# Tuning an antibody against a Lysobacter sigma factor region 4 protein

The target, an RNA polymerase sigma factor 70 region 4 type 2 domain-containing protein from Lysobacter: MDADFPLPFDKRLPTPAERVWAEFLSVLDALPPTARAAFMLHDVFGATLEDVSNVLGQPPAACREQLAMARRCAHEHARRLASPTRPS

The starting antibody Fv: VH: QVQLEQSGAEVKKPGSSVKVSCKASGPSPLFDLISWVRQAPGQGLEWMGRILLILGSKNYAQKFQGRVTFTADKSTATSYMELRSLKSEDTAVYYCAREEYINFSHIMDVWGLGTTVTVSS VL: DIVMTQSPLSLPVIPGEPASISCRSSQSLLYLDEFNLLDWYLQKPGQSPQLLIYLASERFSGVPDRFSGSGSGTDFTLTISRVEAEDVGVYYCLQVLPDPPPTFGGGTKLEIK

Computed backbone of the complex, before any changes:
Amino acid sequence: MDADFPLPFDKRLPTPAERVWAEFLSVLDALPPTARAAFMLHDVFGATLEDVSNVLGQPPAACREQLAMARRCAHEHARRLASPTRPS
Amino acid sequence: QVQLEQSGAEVKKPGSSVKVSCKASGPSPLFDLISWVRQAPGQGLEWMGRILLILGSKNYAQKFQGRVTFTADKSTATSYMELRSLKSEDTAVYYCAREEYINFSHIMDVWGLGTTVTVSS
Amino acid sequence: DIVMTQSPLSLPVIPGEPASISCRSSQSLLYLDEFNLLDWYLQKPGQSPQLLIYLASERFSGVPDRFSGSGSGTDFTLTISRVEAEDVGVYYCLQVLPDPPPTFGGGTKLEIK
């Protein structure tokens, strides 16, 4: 049973949500591990910064910095992936 | 397919509490992020807060801080919204909605049918 | 909190004619210099809200192409190119910036003349 990540091979046309999810997963691979964890817990899953801090064992200020870095890094990689594959 | 089942209508007296349930179904419901949104009669939508079921992680809108509590029962994939010290102004329909992450944003793509809470003396 | 202001409050239309609904925010909704984090919802009479538009301009699955969203920063517009009777209801914008609490606009009631 899959963990609800993109299907490895599917001939049907993906829904808009499925396409965005696949693009998002490639962005996750580009993040440094600690920043990825903070981003996944907080921005993707919706955990509070306090809970992120408890899970990661880092002060809230450090988690905030990791989130800021992750958001910029994820944005830069999403722009790179979208630019090469978008027709003009 | 995610579906949200809410508990039935409630009539309450001022000063009491109400607890509304929202049961998520579908694949992996514990990873759902559930928002609570209310709507007083003839009024707009008002965000109350959210809970992440698997961690029990909660955010409350400041207006409701101190009066509302979200809880989760992970064994049944059910979240609860409890609103205390009810006033007539709390008469509303209370919705739960599932948030999904998409392109750096959250959307509320699945909504419960709403639970009517009437506060009257 | 970010204040979302919709206009008009009520919008009577003739079927087949276009309609436009405005939403303005007290702060820019442009996130990471790229994404306008503004959604549009429709609440038909007696129903739960349903998503129409996300990221200011992206139609949600199953939403007819007569619905379109535009705008950036603080000013956003939902446009219905040809209003149909089934479009009756109250339209809400919602800002969904990641750190502040999400906030709804006050709503715009679309009615058939």

Numbering is sequential along each chain. Antibody residues are marked heavy or light, and all others belong to the target.

The site is mostly helical. Initially, heavy CDR-H1 and CDR-H2 meet the Gly46–Thr48 loop and its neighbours, CDR-H3 reaches Phe39, Asp43, Val44 and Ala74, and the light chain faces Arg71 and His75.

Every structure and binding outcome here is computed rather than measured. Each variant is built on and compared with the parent sequence, meaning the best design so far.

## Heavy L52S

Heavy Leu52, in CDR-H2, rests against Phe45 and Ala47. What does L52S do to affinity?

Prediction: It reduces it, so the parent stays.

Serine only grazes Phe45, the pose shifts, and heavy Ser57 loses a hydrogen bond to Thr48. A small polar side chain probably leaves this hydrophobic patch poorly covered.

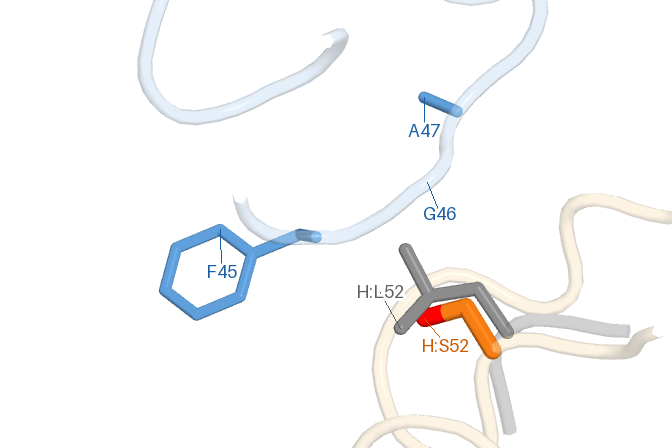
Heavy L52S beside target Phe45, Gly46 and Ala47, with the old side chain gray, the new one orange and the target blue. Dashes in these pictures mark polar contacts in a single prediction; the text counts only contacts that most of the models share.

## Heavy S28K and F104W, light L32N and D33N

Heavy Phe104 contacts Phe39 and Ala74, and light Leu32 contacts His75. Heavy Ser28 and light Asp33 have no lasting partners. Do these mutations leave the target bound more firmly?

Prediction: No, far less firmly, and they are dropped.

The variant cannot be placed reliably. Tryptophan may crowd the site, or asparagine may sacrifice leucine's nonpolar contact, but the four effects cannot be separated.

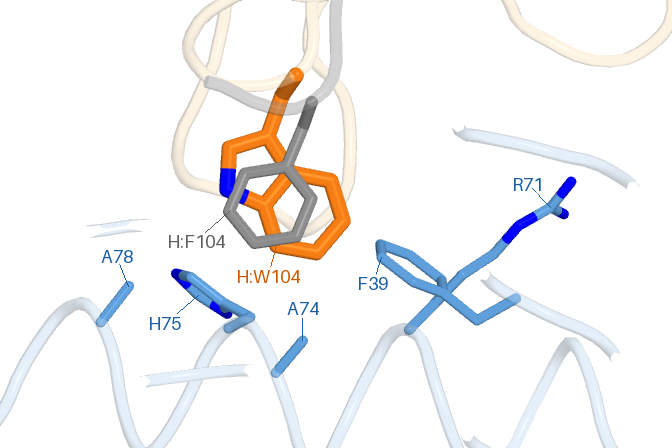
Heavy F104W, overlaid on the parent's pose, near target Phe39, Arg71, Ala74, His75 and Ala78.

## Heavy F31D, L33F and Y101F

In CDR-H1, heavy Phe31 brushes Phe45 and heavy Leu33 lies against Gly46. Heavy Tyr101, in CDR-H3, meets Asp43 and Val44. How would you describe these mutations' impact on binding?

Prediction: Negative, most likely. The parent stays.

Heavy Asp31 finds no partner and heavy Phe33 skims Phe45, while heavy Phe101 contacts Trp21, Phe24 and Val44. Hydrogen bonds from heavy Ser57 to Thr48 and heavy His106 to the Asp43 backbone disappear, perhaps offsetting the added aromatic contact.

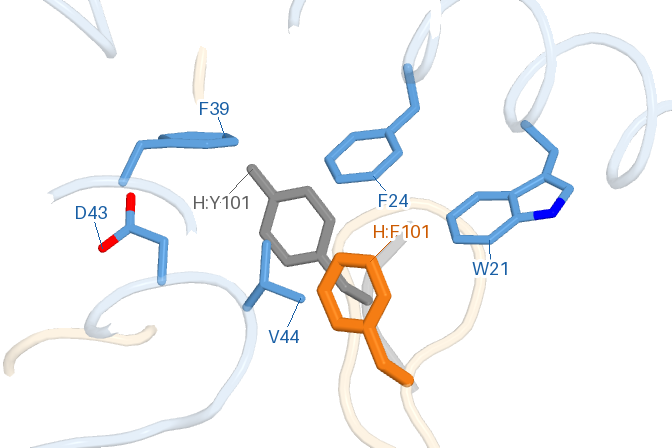
Heavy Y101F with target Trp21, Phe24, Phe39, Asp43 and Val44.

## Heavy P27V and Y101W, light L32N

Heavy Pro27 does not engage the target, heavy Tyr101 touches Asp43 and Val44, and light Leu32 touches His75. What happens to affinity when all three change?

Prediction: Affinity falls sharply, and the parent is kept.

No dependable pose emerges. Both variants containing light L32N behave this way, but both also put tryptophan into CDR-H3, so either could be responsible.

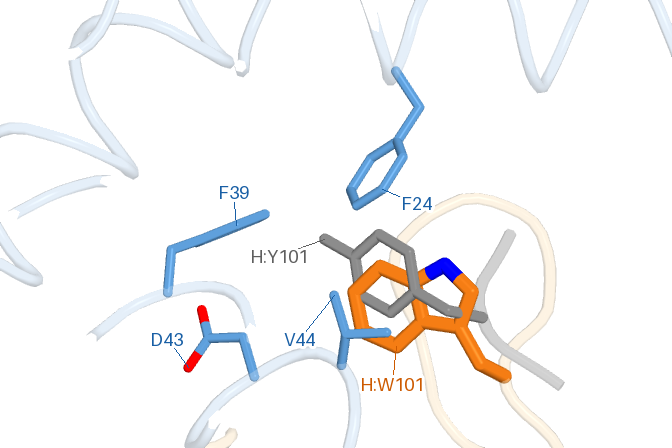
Heavy Y101W with target Phe24, Phe39, Asp43 and Val44.

## Light E58D

Light Glu58, in CDR-L2, has no consistent contact with the target. What would you expect from shortening it to aspartate?

Prediction: Expect stronger binding, probably. This becomes the parent sequence.

Light Asp58 touches Thr15. The shorter side chain keeps its charge and may settle more easily at the interface's edge.

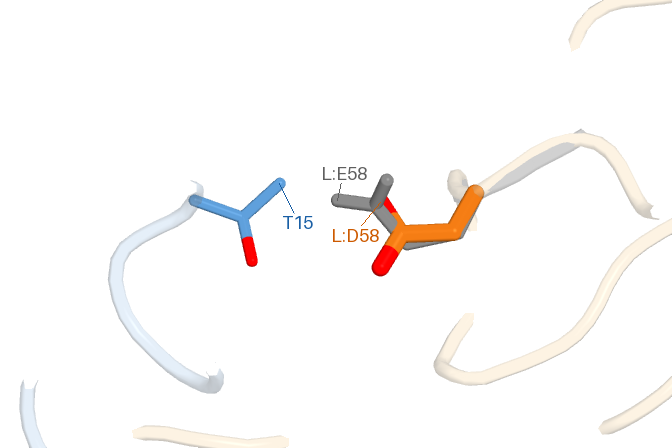
Light E58D near target Thr15, with the old antibody overlaid on the new pose.

## Light D99S

Light Asp99, in CDR-L3, forms a salt bridge with Arg71. How does binding shift, if at all, with D99S?

Prediction: It shifts steeply downward, so aspartate stays.

Serine holds nothing, and heavy Phe104 loses contact with Phe24. As a lone mutation, this strongly suggests that pairing a negative charge with Arg71 anchors the interface.

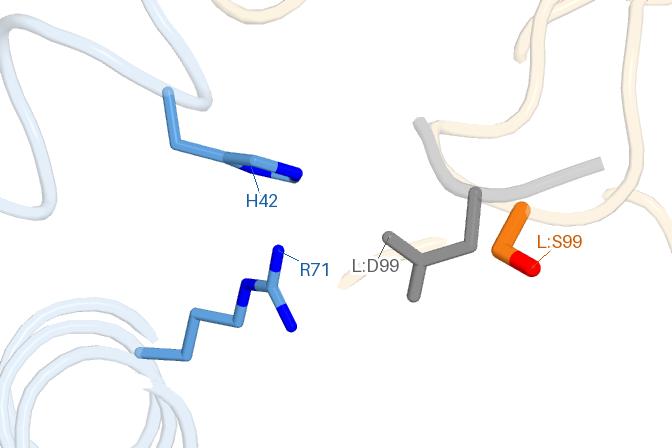
Light D99S with target His42 and Arg71.

## Heavy L33P and L52F, light E34I and D99A

Heavy Leu33 touches Gly46, and heavy Leu52 touches Phe45 and Ala47. Light Glu34 grazes Ala78 and Ala82, while light Asp99 pairs with Arg71. What does this set do to affinity?

Prediction: It reduces it, and none of it is kept.

Heavy Pro33 and heavy Phe52 both meet Phe45, and light Ile34 meets Ala78. However, the salt bridge is gone, as are heavy Ser57's hydrogen bonds to Thr48. Those losses plausibly outweigh the new packing.

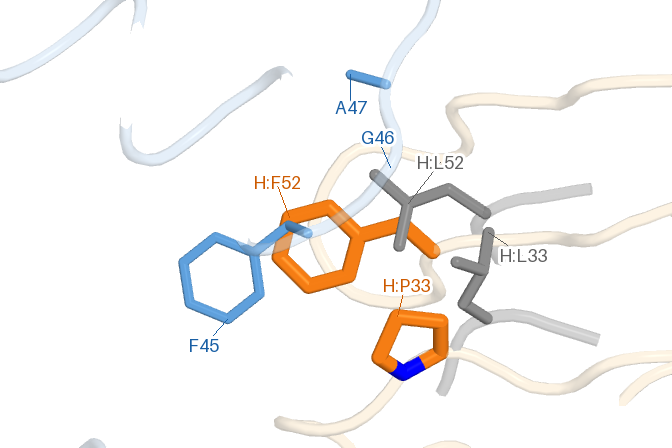
Heavy L52F and L33P with target Phe45, Gly46 and Ala47.

## Heavy E100R and I102V, light E34V

Heavy Glu100 and heavy Ile102, in CDR-H3, have no regular partners. Light Glu34, in CDR-L1, just reaches Ala78 and Ala82. Is the target held more firmly after these mutations?

Prediction: Yes, more firmly. All three enter the parent sequence.

Light Val34 sits against Ala78, a nonpolar surface that should suit valine better than glutamate. Heavy His106 moves its backbone hydrogen bond from Asp43 to Val44. The two new heavy residues still lack partners, but could contribute by shaping the loop.

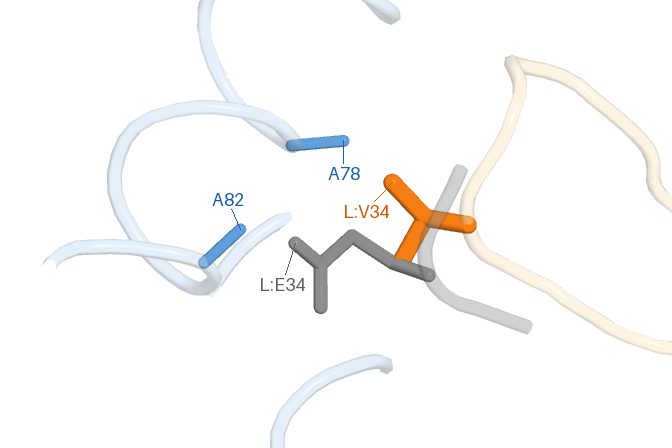
Light E34V with target Ala78 and Ala82.

## Heavy Y101L

Heavy Tyr101 now contacts Trp21, Asp43 and Val44. What is the impact of leucine here on binding?

Prediction: Strongly negative, most likely. Tyrosine stays.

Leucine keeps only Val44, and neighbouring heavy Asn103 and heavy Phe104 lose Ala17 and Val20, respectively. Hydrophobicity alone seems insufficient, and tyrosine's shape and reach may support the whole loop.

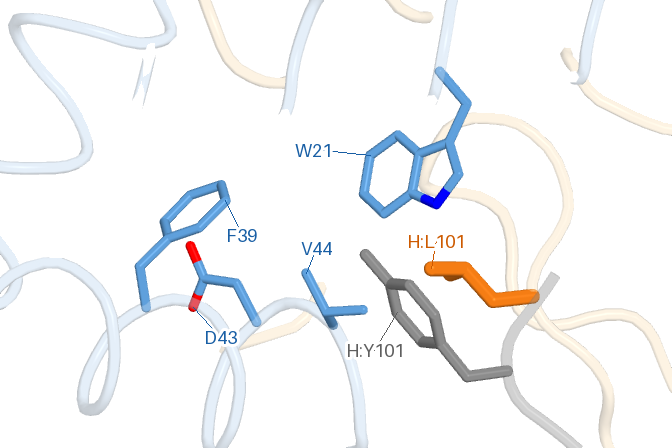
Heavy Y101L with target Trp21, Phe39, Asp43 and Val44.

## Heavy G56E

Heavy Gly56, in CDR-H2, makes no lasting contact. What happens to affinity when glutamate replaces it?

Prediction: Affinity holds about steady, and the parent is unchanged.

Glutamate finds no partner either, so it probably faces solvent.

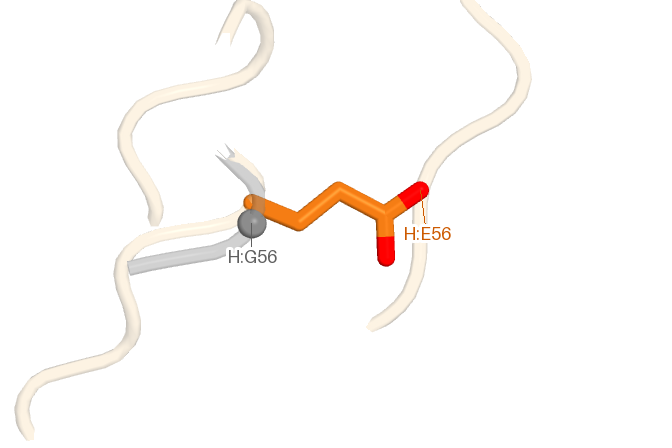
Heavy G56E, with no target residue close enough to draw.

## Heavy F31Y

Heavy Phe31 now leans on Phe45. What would you expect from tyrosine?

Prediction: Expect roughly unchanged binding. The parent stays.

The ring still meets Phe45, and the added hydroxyl apparently contributes little.

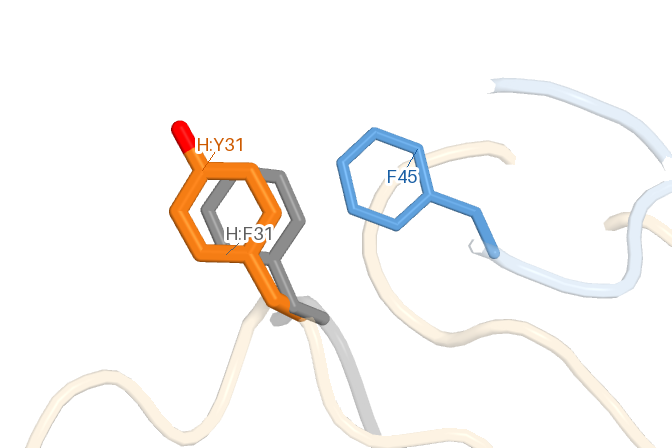
Heavy F31Y beside target Phe45.

## Heavy F31S, D32Q and N103P, light P100T

Heavy Phe31 contacts Phe45, and heavy Asn103, in CDR-H3, contacts Ala17 and Glu18. Heavy Asp32 and light Pro100 do not engage the target. How does binding shift with this variant?

Prediction: It shifts upward, and all four mutations are carried forward.

The pose adjusts. Heavy Pro103 nestles against Trp21 and Phe24, heavy Tyr101 trades Trp21 for Phe24, and light Leu32 gains Ala78. The other three new residues have no stable contacts. Proline's ring against aromatic side chains is a plausible explanation, though N103P is never tried alone.

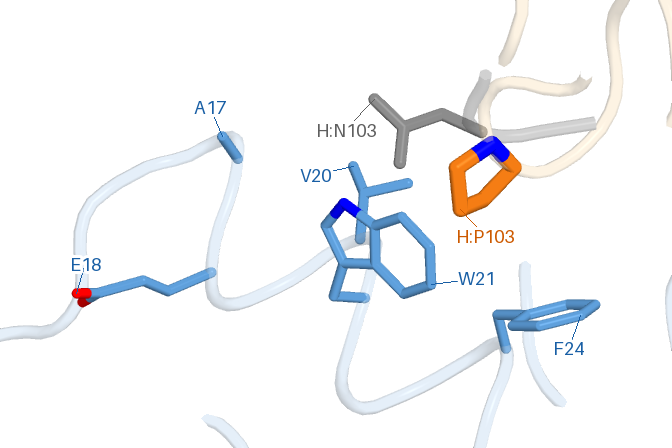
Heavy N103P with target Ala17, Glu18, Val20, Trp21 and Phe24.

## Heavy S57H, Y101F and H106T

Heavy Ser57 touches Ala47 and Thr48, and hydrogen-bonds to the Thr48 backbone and Asp51. Heavy Tyr101 meets Phe24 and Val44, and heavy His106 touches Val44 and hydrogen-bonds to its backbone. What does replacing all three do to affinity?

Prediction: It reduces it greatly. The parent stays.

In a shifted pose, heavy His57 only skims Asp51 and Val55, and heavy Thr106 hardly reaches Val44. Heavy Phe101 contacts Trp21, Phe24 and Val44, but the original hydrogen bonds at the other two positions vanish, a likely cause of the drop.

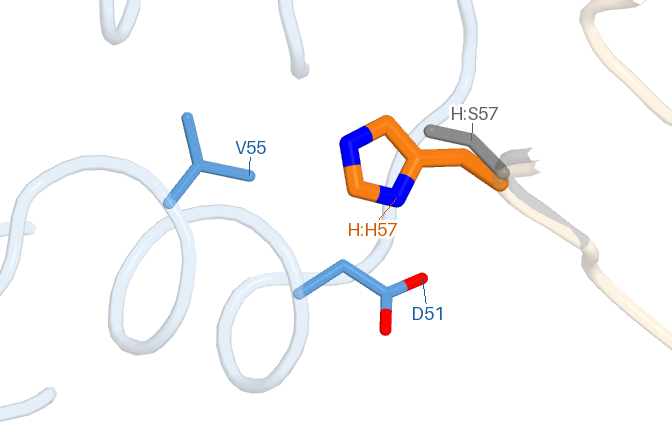
Heavy S57H near target Asp51 and Val55, with the old antibody overlaid on the new pose.

## Light V34P

Light Val34 lies against Ala78 and Leu81. Does proline hold the target more firmly?

Prediction: No, less firmly, so valine stays.

Proline only brushes Ala78, and light Leu32 loses Ala74 and Ala78. Its constrained backbone may pull CDR-L1 out of line with this helix.

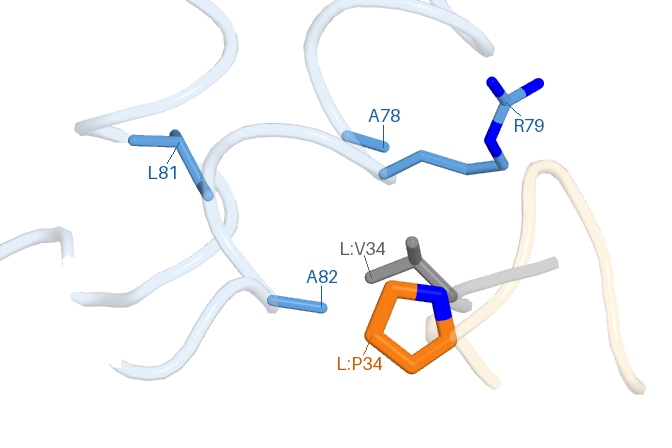
Light V34P with target Ala78, Arg79, Leu81 and Ala82.

## Heavy L52E and Y101E, light V34K

Heavy Leu52 covers Phe45 and Ala47, heavy Tyr101 covers Phe24 and Val44, and light Val34 covers Ala78 and Leu81. How would you describe the impact of three charges on binding?

Prediction: Strongly negative, most likely, and the parent is kept.

The antibody adopts a different pose. Both glutamates form salt bridges with Arg64, heavy Glu101 also pairs with Arg71, and light Lys34 has no partner. These ion pairs apparently cannot replace the lost hydrophobic fit.

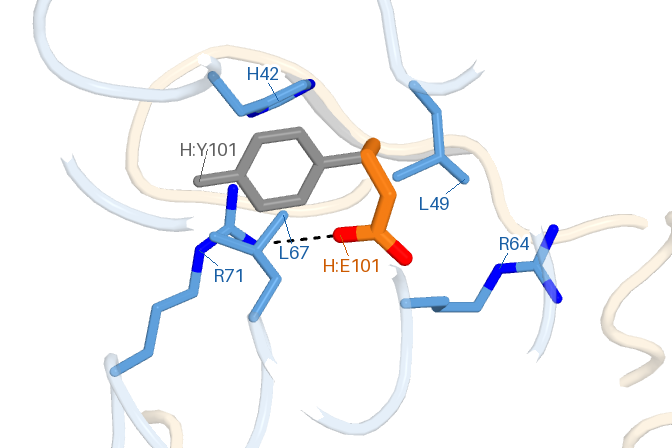
Heavy Y101E with target His42, Leu49, Arg64, Leu67 and Arg71, the old antibody overlaid on the new pose.

## What this target wants

The best design carries heavy F31S, D32Q, E100R, I102V and N103P, with light E34V, E58D and P100T. It has a confidently modelled interface and is predicted to bind far better than the start.

Its sequence: VH: QVQLEQSGAEVKKPGSSVKVSCKASGPSPLSQLISWVRQAPGQGLEWMGRILLILGSKNYAQKFQGRVTFTADKSTATSYMELRSLKSEDTAVYYCARERYVPFSHIMDVWGLGTTVTVSS VL: DIVMTQSPLSLPVIPGEPASISCRSSQSLLYLDVFNLLDWYLQKPGQSPQLLIYLASDRFSGVPDRFSGSGSGTDFTLTISRVEAEDVGVYYCLQVLPDTPPTFGGGTKLEIK

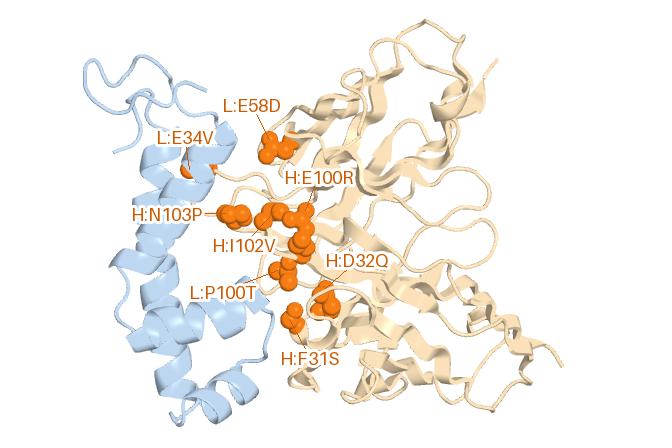
The final complex, with the target pale blue, the antibody pale orange and side chains that differ from the start as orange spheres.

The predictions favor nonpolar packing held in place by a few polar contacts. Single mutations give the clearest support to light Asp99 opposite Arg71, heavy Tyr101 against Phe24 and Val44, heavy Leu52 over Phe45 and Ala47, and light Val34 against Ala78 and Leu81. At the edge, they favor aspartate over glutamate at light position 58.

With less direct evidence, they favor heavy Pro103 and heavy Phe104 on the Val20, Trp21 and Phe24 patch, and light Leu32 along Ala74, His75 and Ala78. The same goes for hydrogen bonds from heavy Ser57 to Thr48 and Asp51, and from heavy His106 to the Val44 backbone.

They argue against neutralizing light Asp99, replacing heavy Tyr101, shrinking heavy Leu52, putting proline at light position 34, or loading the hydrophobic contacts with charges.